Scientist: A phenylalanine sits on an exposed strand of our target, the preprotein translocase subunit SecB from Bacteroidales.

The target sequence is: MAENNDNIQIRLTSVNEVSFMMSPGKVGDNVKPDAIQIGFSTQIQPDVDNDIFNMIFGTRYELDGDVVLESIYKFEFEVKDLRQFIVNNNQNITVKHIMPHLLNVAVGTMRGILVVKTAGTNFSKYPLPMIDVNQLNSNLSTQK

The starting 64-residue minibinder is: MLKFKDLIQKIEENASEIEKFAQEVIKDAFGSEWEALDARAKGYKDGSITITLEFMRPYKESDQ

How do they meet?

Colleague: All structures and outcomes here are computed predictions, not measurements. That phenylalanine, target Phe40, touches binder Phe30, Trp34 and Phe55. The binder's second strand pairs with the target backbone at Ile38, Phe40, Thr42 and Ile44, while binder Tyr59 nestles among target Pro33, Tyr61 and Tyr126. Each mutant is built on the baseline, the best design so far.

Scientist: What happens with N14D, G31V, G47L and K60Y?

Colleague: The mutant ranks far lower, with no reliable pose. Of these binder positions, only Lys60 even grazes the target beforehand, at Pro33. Replacing two glycines may strain the binder's fold.

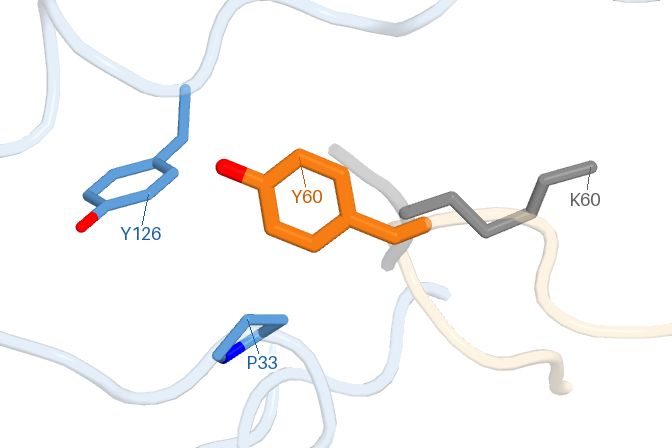
K60Y with target Pro33 and Tyr126; the old side chain is gray, the new one orange and target residues blue. These views use one predicted model apiece and draw its polar contacts as dashes; a bond that most other predictions lack is treated as absent in the text.

Scientist: And T50S with L53N?

Colleague: Computed binding goes down sharply, and the placement becomes uncertain. In the baseline, binder Thr50 meets target Gln43 and Gln45, and binder Leu53 pairs with target Thr42. Asparagine, a poor strand former, may undermine that pairing.

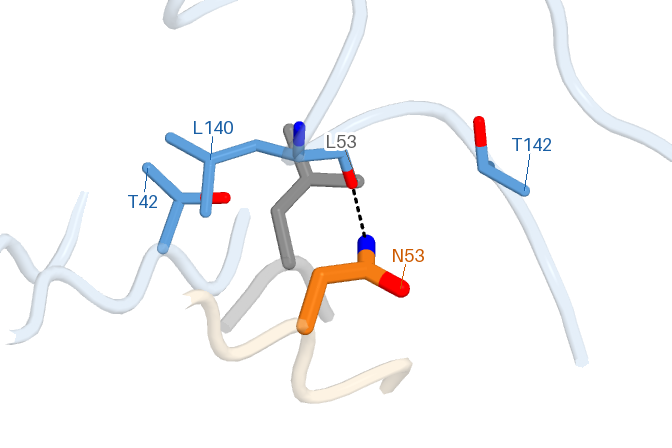
L53N with target Thr42, Leu140 and Thr142.

Scientist: How about E13A, D28S, L53A and Q64P?

Colleague: They are predicted to impair binding, leaving no trustworthy complex. They alter residues touching target Gln135, Thr42 and Lys125, so the blame cannot be placed.

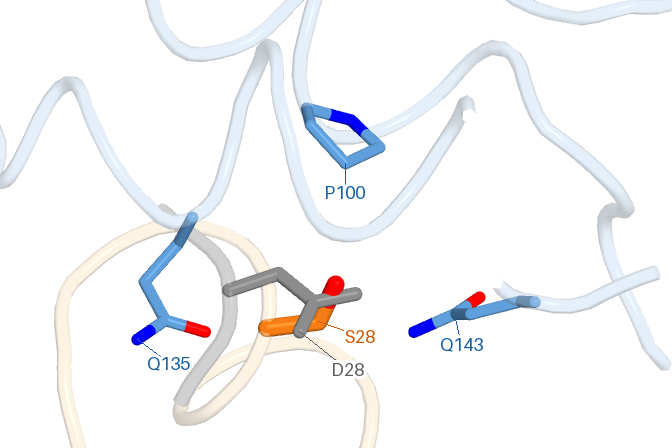
D28S with target Pro100, Gln135 and Gln143.

Scientist: What of E17T and R57N?

Colleague: The pair is computed to be highly unfavorable, with no settled pose. Binder Glu17 ordinarily rests on target Thr94, while binder Arg57 pairs with target Ile38 and reaches Pro129. Shorter side chains may lose that reach.

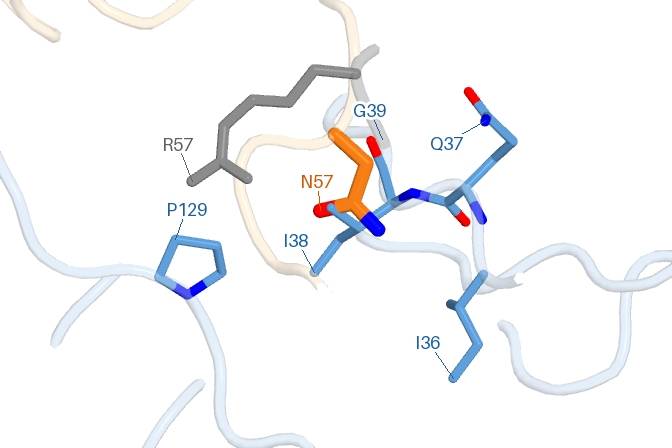
R57N, overlaid on the earlier design's pose, with target Gln37, Ile38 and Pro129.

Scientist: Suppose we take E13P, G47F, K60L and Q64M?

Colleague: That ranks far lower, without a dependable pose. Binder Gln64 hydrogen-bonds to the backbone of target Lys125, which methionine's side chain cannot mimic, and proline may disrupt the binder's first helix.

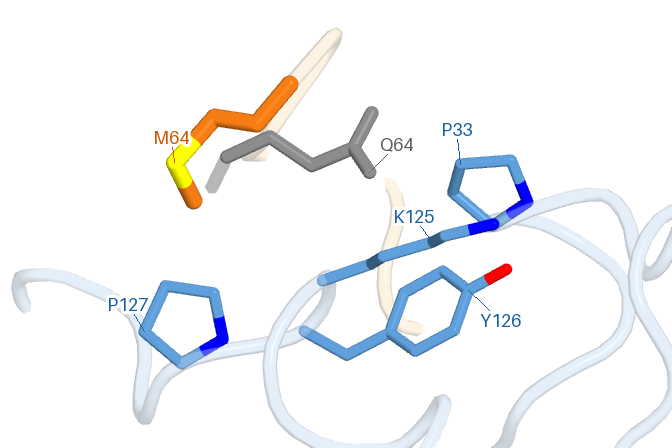
Q64M with target Pro33, Lys125 and Pro127.

Scientist: And V25T with Q64I?

Colleague: These are predicted to be tolerated, ranking about level, so the baseline stays. Binder Thr25 loses valine's contact with target Met99, and binder Ile64 loses the bond to target Lys125. Neither contact seems essential.

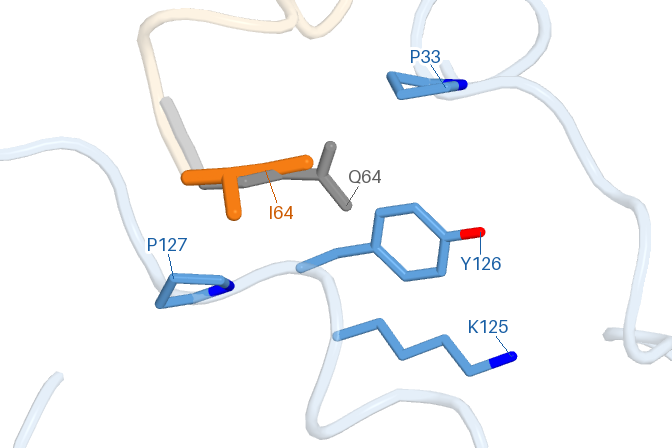
Q64I with target Pro33, Lys125 and Pro127.

Scientist: What do D28K, L53G, E54Q and K60S do?

Colleague: Computed binding goes down, and the docking is unresolved. Glycine may loosen the binder strand opposite target Thr42, and glutamine cannot keep binder Glu54's salt bridge to target Arg60.

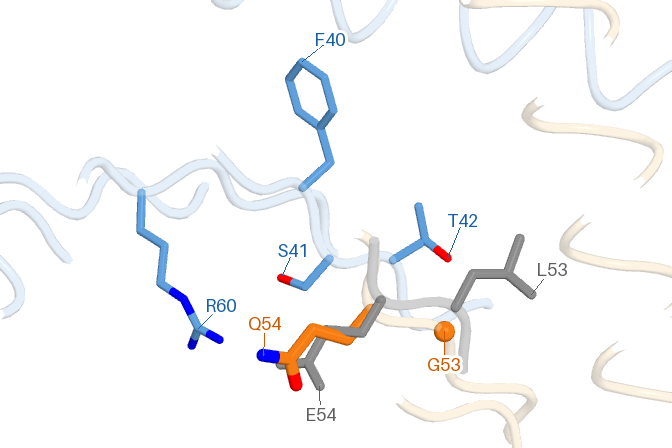
L53G and E54Q with target Ser41, Thr42 and Arg60.

Scientist: And E13S, F30A, I51T and E54L?

Colleague: The set is predicted to be damaging, with no clear pose. Binder Phe30 normally fills a hydrophobic patch of target Phe40, Leu103, Val107 and Ile131, and binder Ile51 covers target Ile44. Alanine and threonine probably bury those surfaces less well.

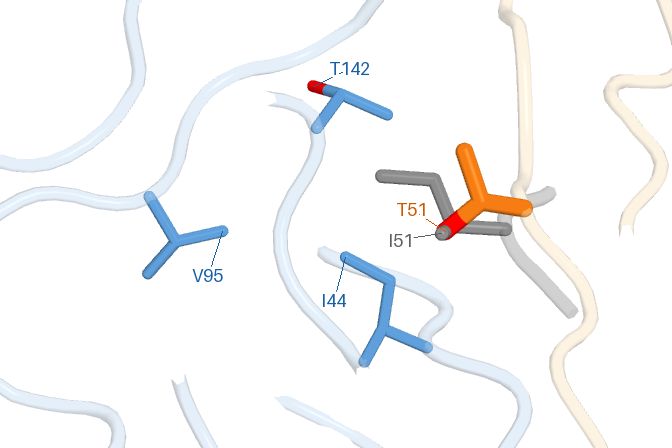
I51T with target Ile44, Val95 and Thr142.

Scientist: How about L7I, K27R, T50S and L53I?

Colleague: This mutant ranks higher and becomes the baseline. Binder Ser50 hydrogen-bonds to target Gln43, and binder Ile53 keeps the backbone pairing with target Thr42. Branched isoleucine favors strands, which may help, though no substitution is isolated. Binder Ile7 and Arg27 make no lasting contact, and Glu54 loses its salt bridge.

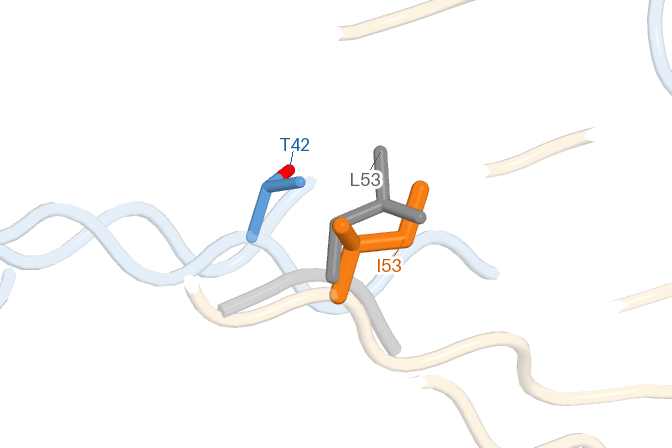
L53I with target Thr42.

Scientist: What follows from I11L, E33D, I49W and M56E?

Colleague: They are predicted to improve binding greatly, and all carry forward. Binder Trp49 retains isoleucine's contacts with target Pro46 and Ile93 and adds Ile86, plausibly filling that hydrophobic patch better. Binder Glu56 replaces methionine's packing against target Arg60 with a salt bridge and hydrogen-bonds to target Gln37, despite the like charge of target Glu62 nearby. The binder's first helix also engages, with Leu11 on target Asn92 and Phe4 on target Ile86, Asn88 and Ile93. Binder Asp33 stays off the interface.

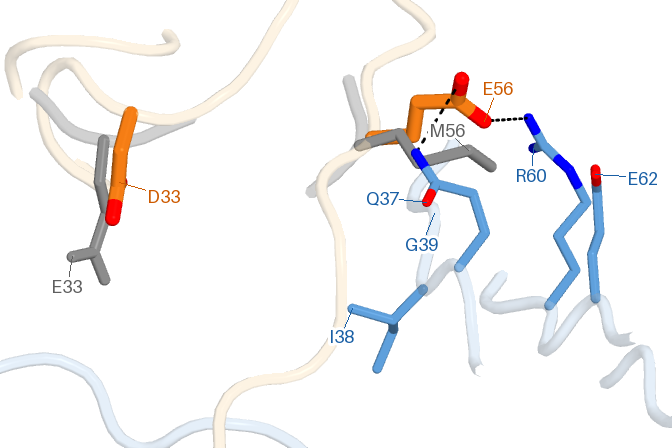
M56E and E33D with target Gln37, Arg60 and Glu62.

Scientist: And L11E with F55Y?

Colleague: Computed binding is about unchanged, so neither is kept. Binder Tyr55 stays on target Phe40 and adds a hydrogen bond to Thr42, but binder positions 4 and 11 lose their contacts. The effects may cancel.

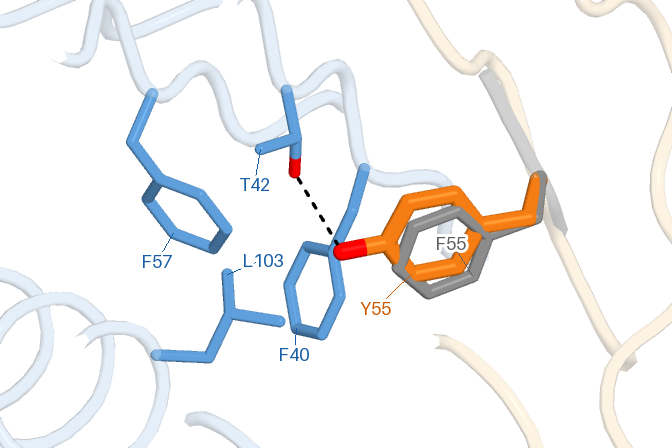
F55Y with target Phe40, Thr42, Phe57 and Leu103.

Scientist: What about M1H, F30W, W49L and Y59W?

Colleague: They are predicted to be severely damaging, and no convincing pose emerges. Binder Phe30 and Tyr59 are already closely surrounded, so tryptophan may crowd their sites, while leucine at 49 offers target Ile86 less surface.

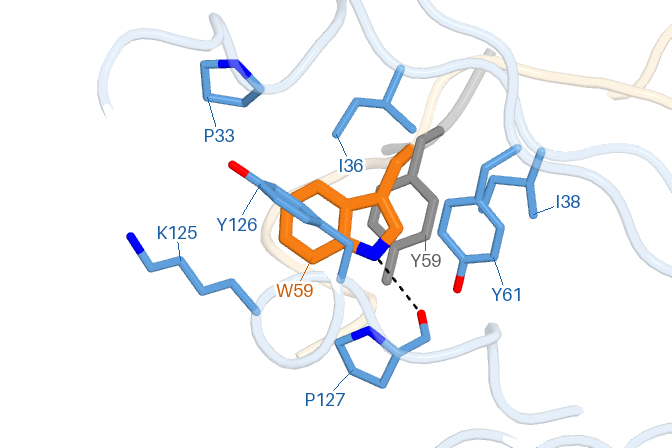
Y59W with target Pro33, Ile36, Tyr61 and Tyr126.

Scientist: And K3S with Q9K?

Colleague: Computed binding goes up, and both join the baseline. Binder position 3 only brushes target Asn88 either way, and position 9 remains out of contact. Binder Glu17 gains target Asn92 as binder Ile7 leaves target Asn88, but the contacts don't clearly explain the gain.

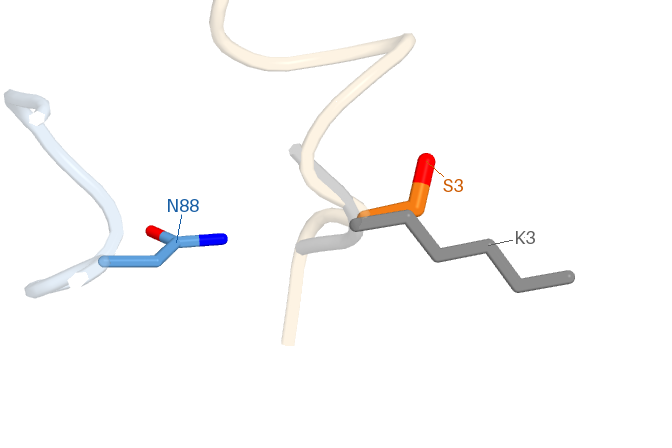
K3S with target Asn88.

Scientist: How do F21R, A29P, R57E and Q64R fare?

Colleague: They rank far lower, with no reliable placement. Arginine puts charge where binder Phe21 covers target Thr94 and Val95, and proline may distort the helix facing target Pro100 and Leu103. The substitutions near target Pro129 and Lys125 could contribute too.

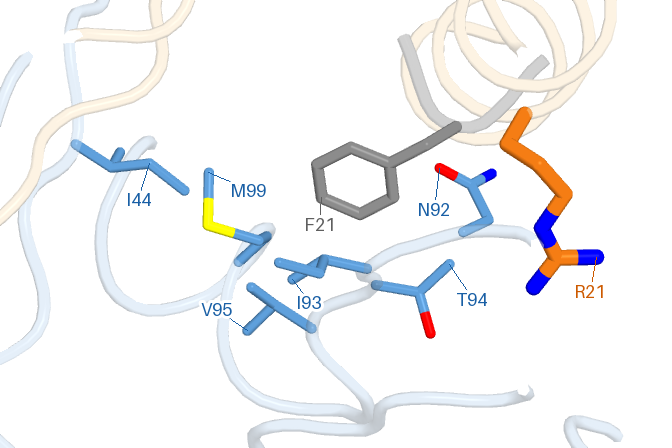
F21R, overlaid on the earlier design's pose, with target Thr94, Val95 and Met99.

Scientist: What of F21I, S48H, I51M and K60L?

Colleague: Computed binding goes down steeply. Binder Ile21 loses the ring's contacts with target Thr94 and Val95. Binder His48 trades a hydrogen bond to target Gln45 for contact with Asp47, and binder Met51 keeps target Ile44 but loses Ile93. Poorer hydrophobic packing is a plausible cause.

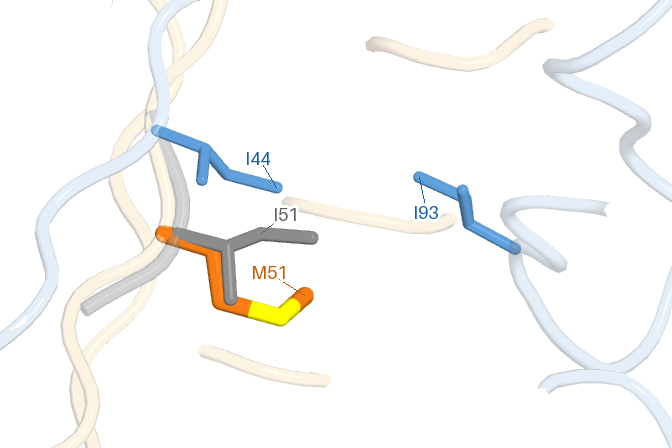
I51M with target Ile44 and Ile93.

Scientist: And L2M, F4M, I8A and W49T?

Colleague: The combination is computed to be unfavorable. Binder positions 2, 4 and 8 release the target stretch from Ile86 to Ile93, and binder Thr49 keeps only target Ile93. These residues appear to work as a cluster.

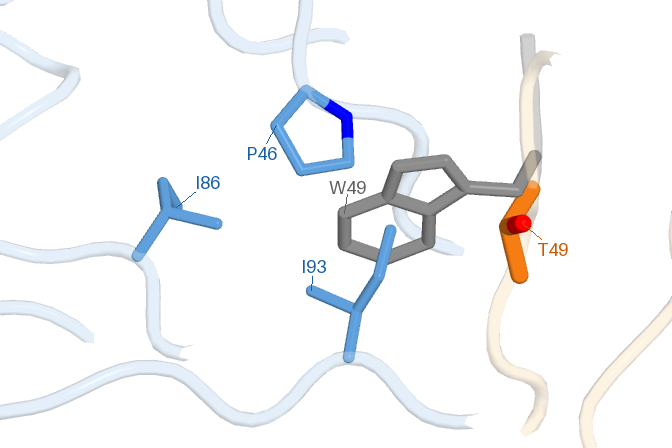
W49T with target Pro46, Ile86 and Ile93.

Scientist: What about Q23L with W49A?

Colleague: That is predicted to impair binding greatly. Binder position 23 has no steady contact before or after, whereas Ala49 loses target Ile86 and Ile93 and merely skims Pro46. The missing ring is the likelier cause.

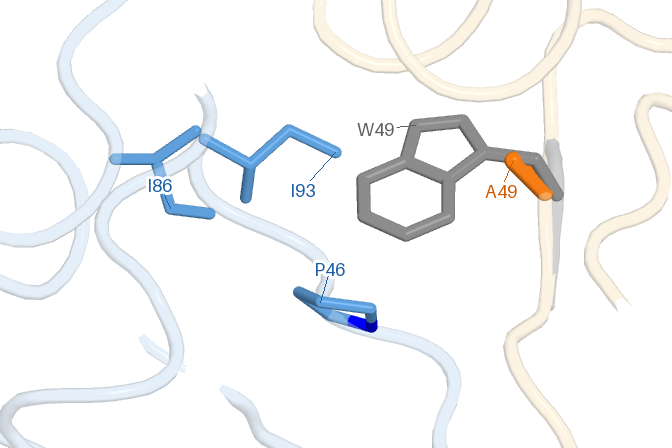
W49A with target Pro46, Ile86 and Ile93.

Scientist: And K10L with W49A?

Colleague: It also ranks far lower. Binder position 10 loses only a faint contact with target Asn90, but Ala49 again vacates the patch, and binder Leu2 loses its hydrogen bonds to target Asn88 and Asn90. Similar losses with different partners point to W49A.

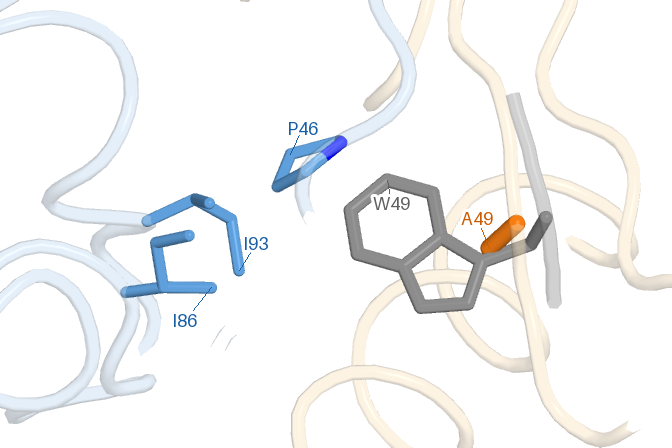
W49A beside target Pro46, Ile86 and Ile93.

Scientist: How about R27Y, A29V, Y44L and E56W?

Colleague: Computed binding goes down. Binder Tyr27 gains a backbone hydrogen bond with target Gln135, while binder Val29 keeps alanine's partners and Leu44 stays peripheral. Binder Trp56 still touches target Gln37 but forfeits the salt bridge to Arg60, which may explain the drop.

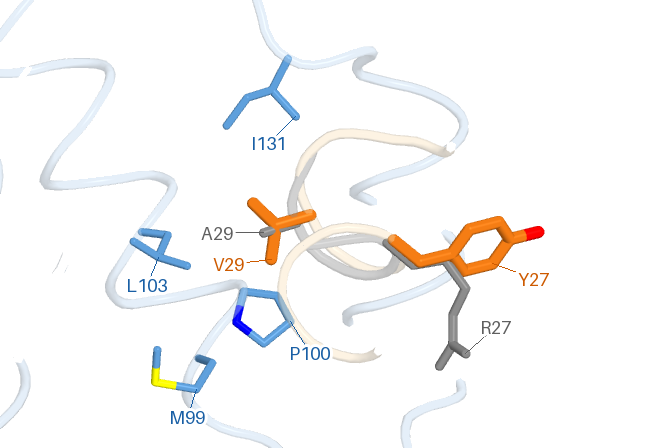
A29V and R27Y with target Met99, Pro100, Leu103 and Ile131.

Scientist: Which design is best overall?

Colleague: The one carrying K3S, L7I, Q9K, I11L, K27R, E33D, I49W, T50S, L53I and M56E. It ranks far higher than the start, with a confidently predicted interface.

Its sequence is: MLSFKDIIKKLEENASEIEKFAQEVIRDAFGSDWEALDARAKGYKDGSWSITIEFERPYKESDQ

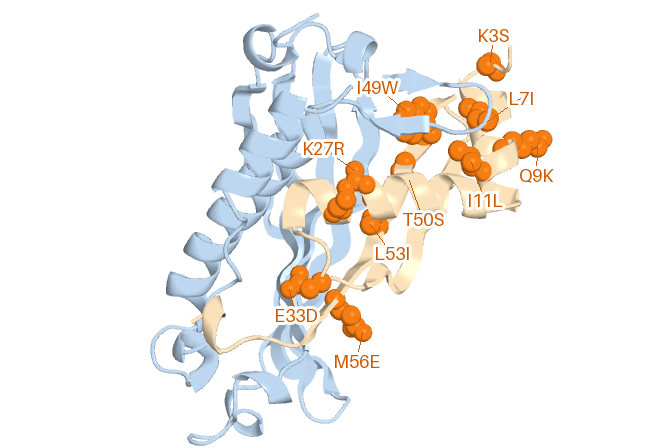
The final complex, with the target pale blue, the binder pale orange and side chains differing from the start as orange spheres.

Scientist: So what does this target want from a binder?

Colleague: The predictions favor a strand whose positions 51, 53, 55 and 57 pair with the target backbone from Ile44 to Ile38, with isoleucine at binder 51 and 53 and an aromatic ring at 55. At one end, they favor binder Trp49 and Phe4 against target Ile86 and Ile93. Toward the other, they favor binder Glu56 beside target Arg60, and binder Tyr59 between target Pro33 and Tyr126. The second helix should keep Phe21 on target Val95 and Phe30 on target Phe40.

They disfavor shrinking binder Trp49, replacing the rings at 21, 30 or 59, putting glycine, alanine or asparagine at 53, and adding prolines to helices. Because the substitutions come in groups, each single-position preference remains an inference.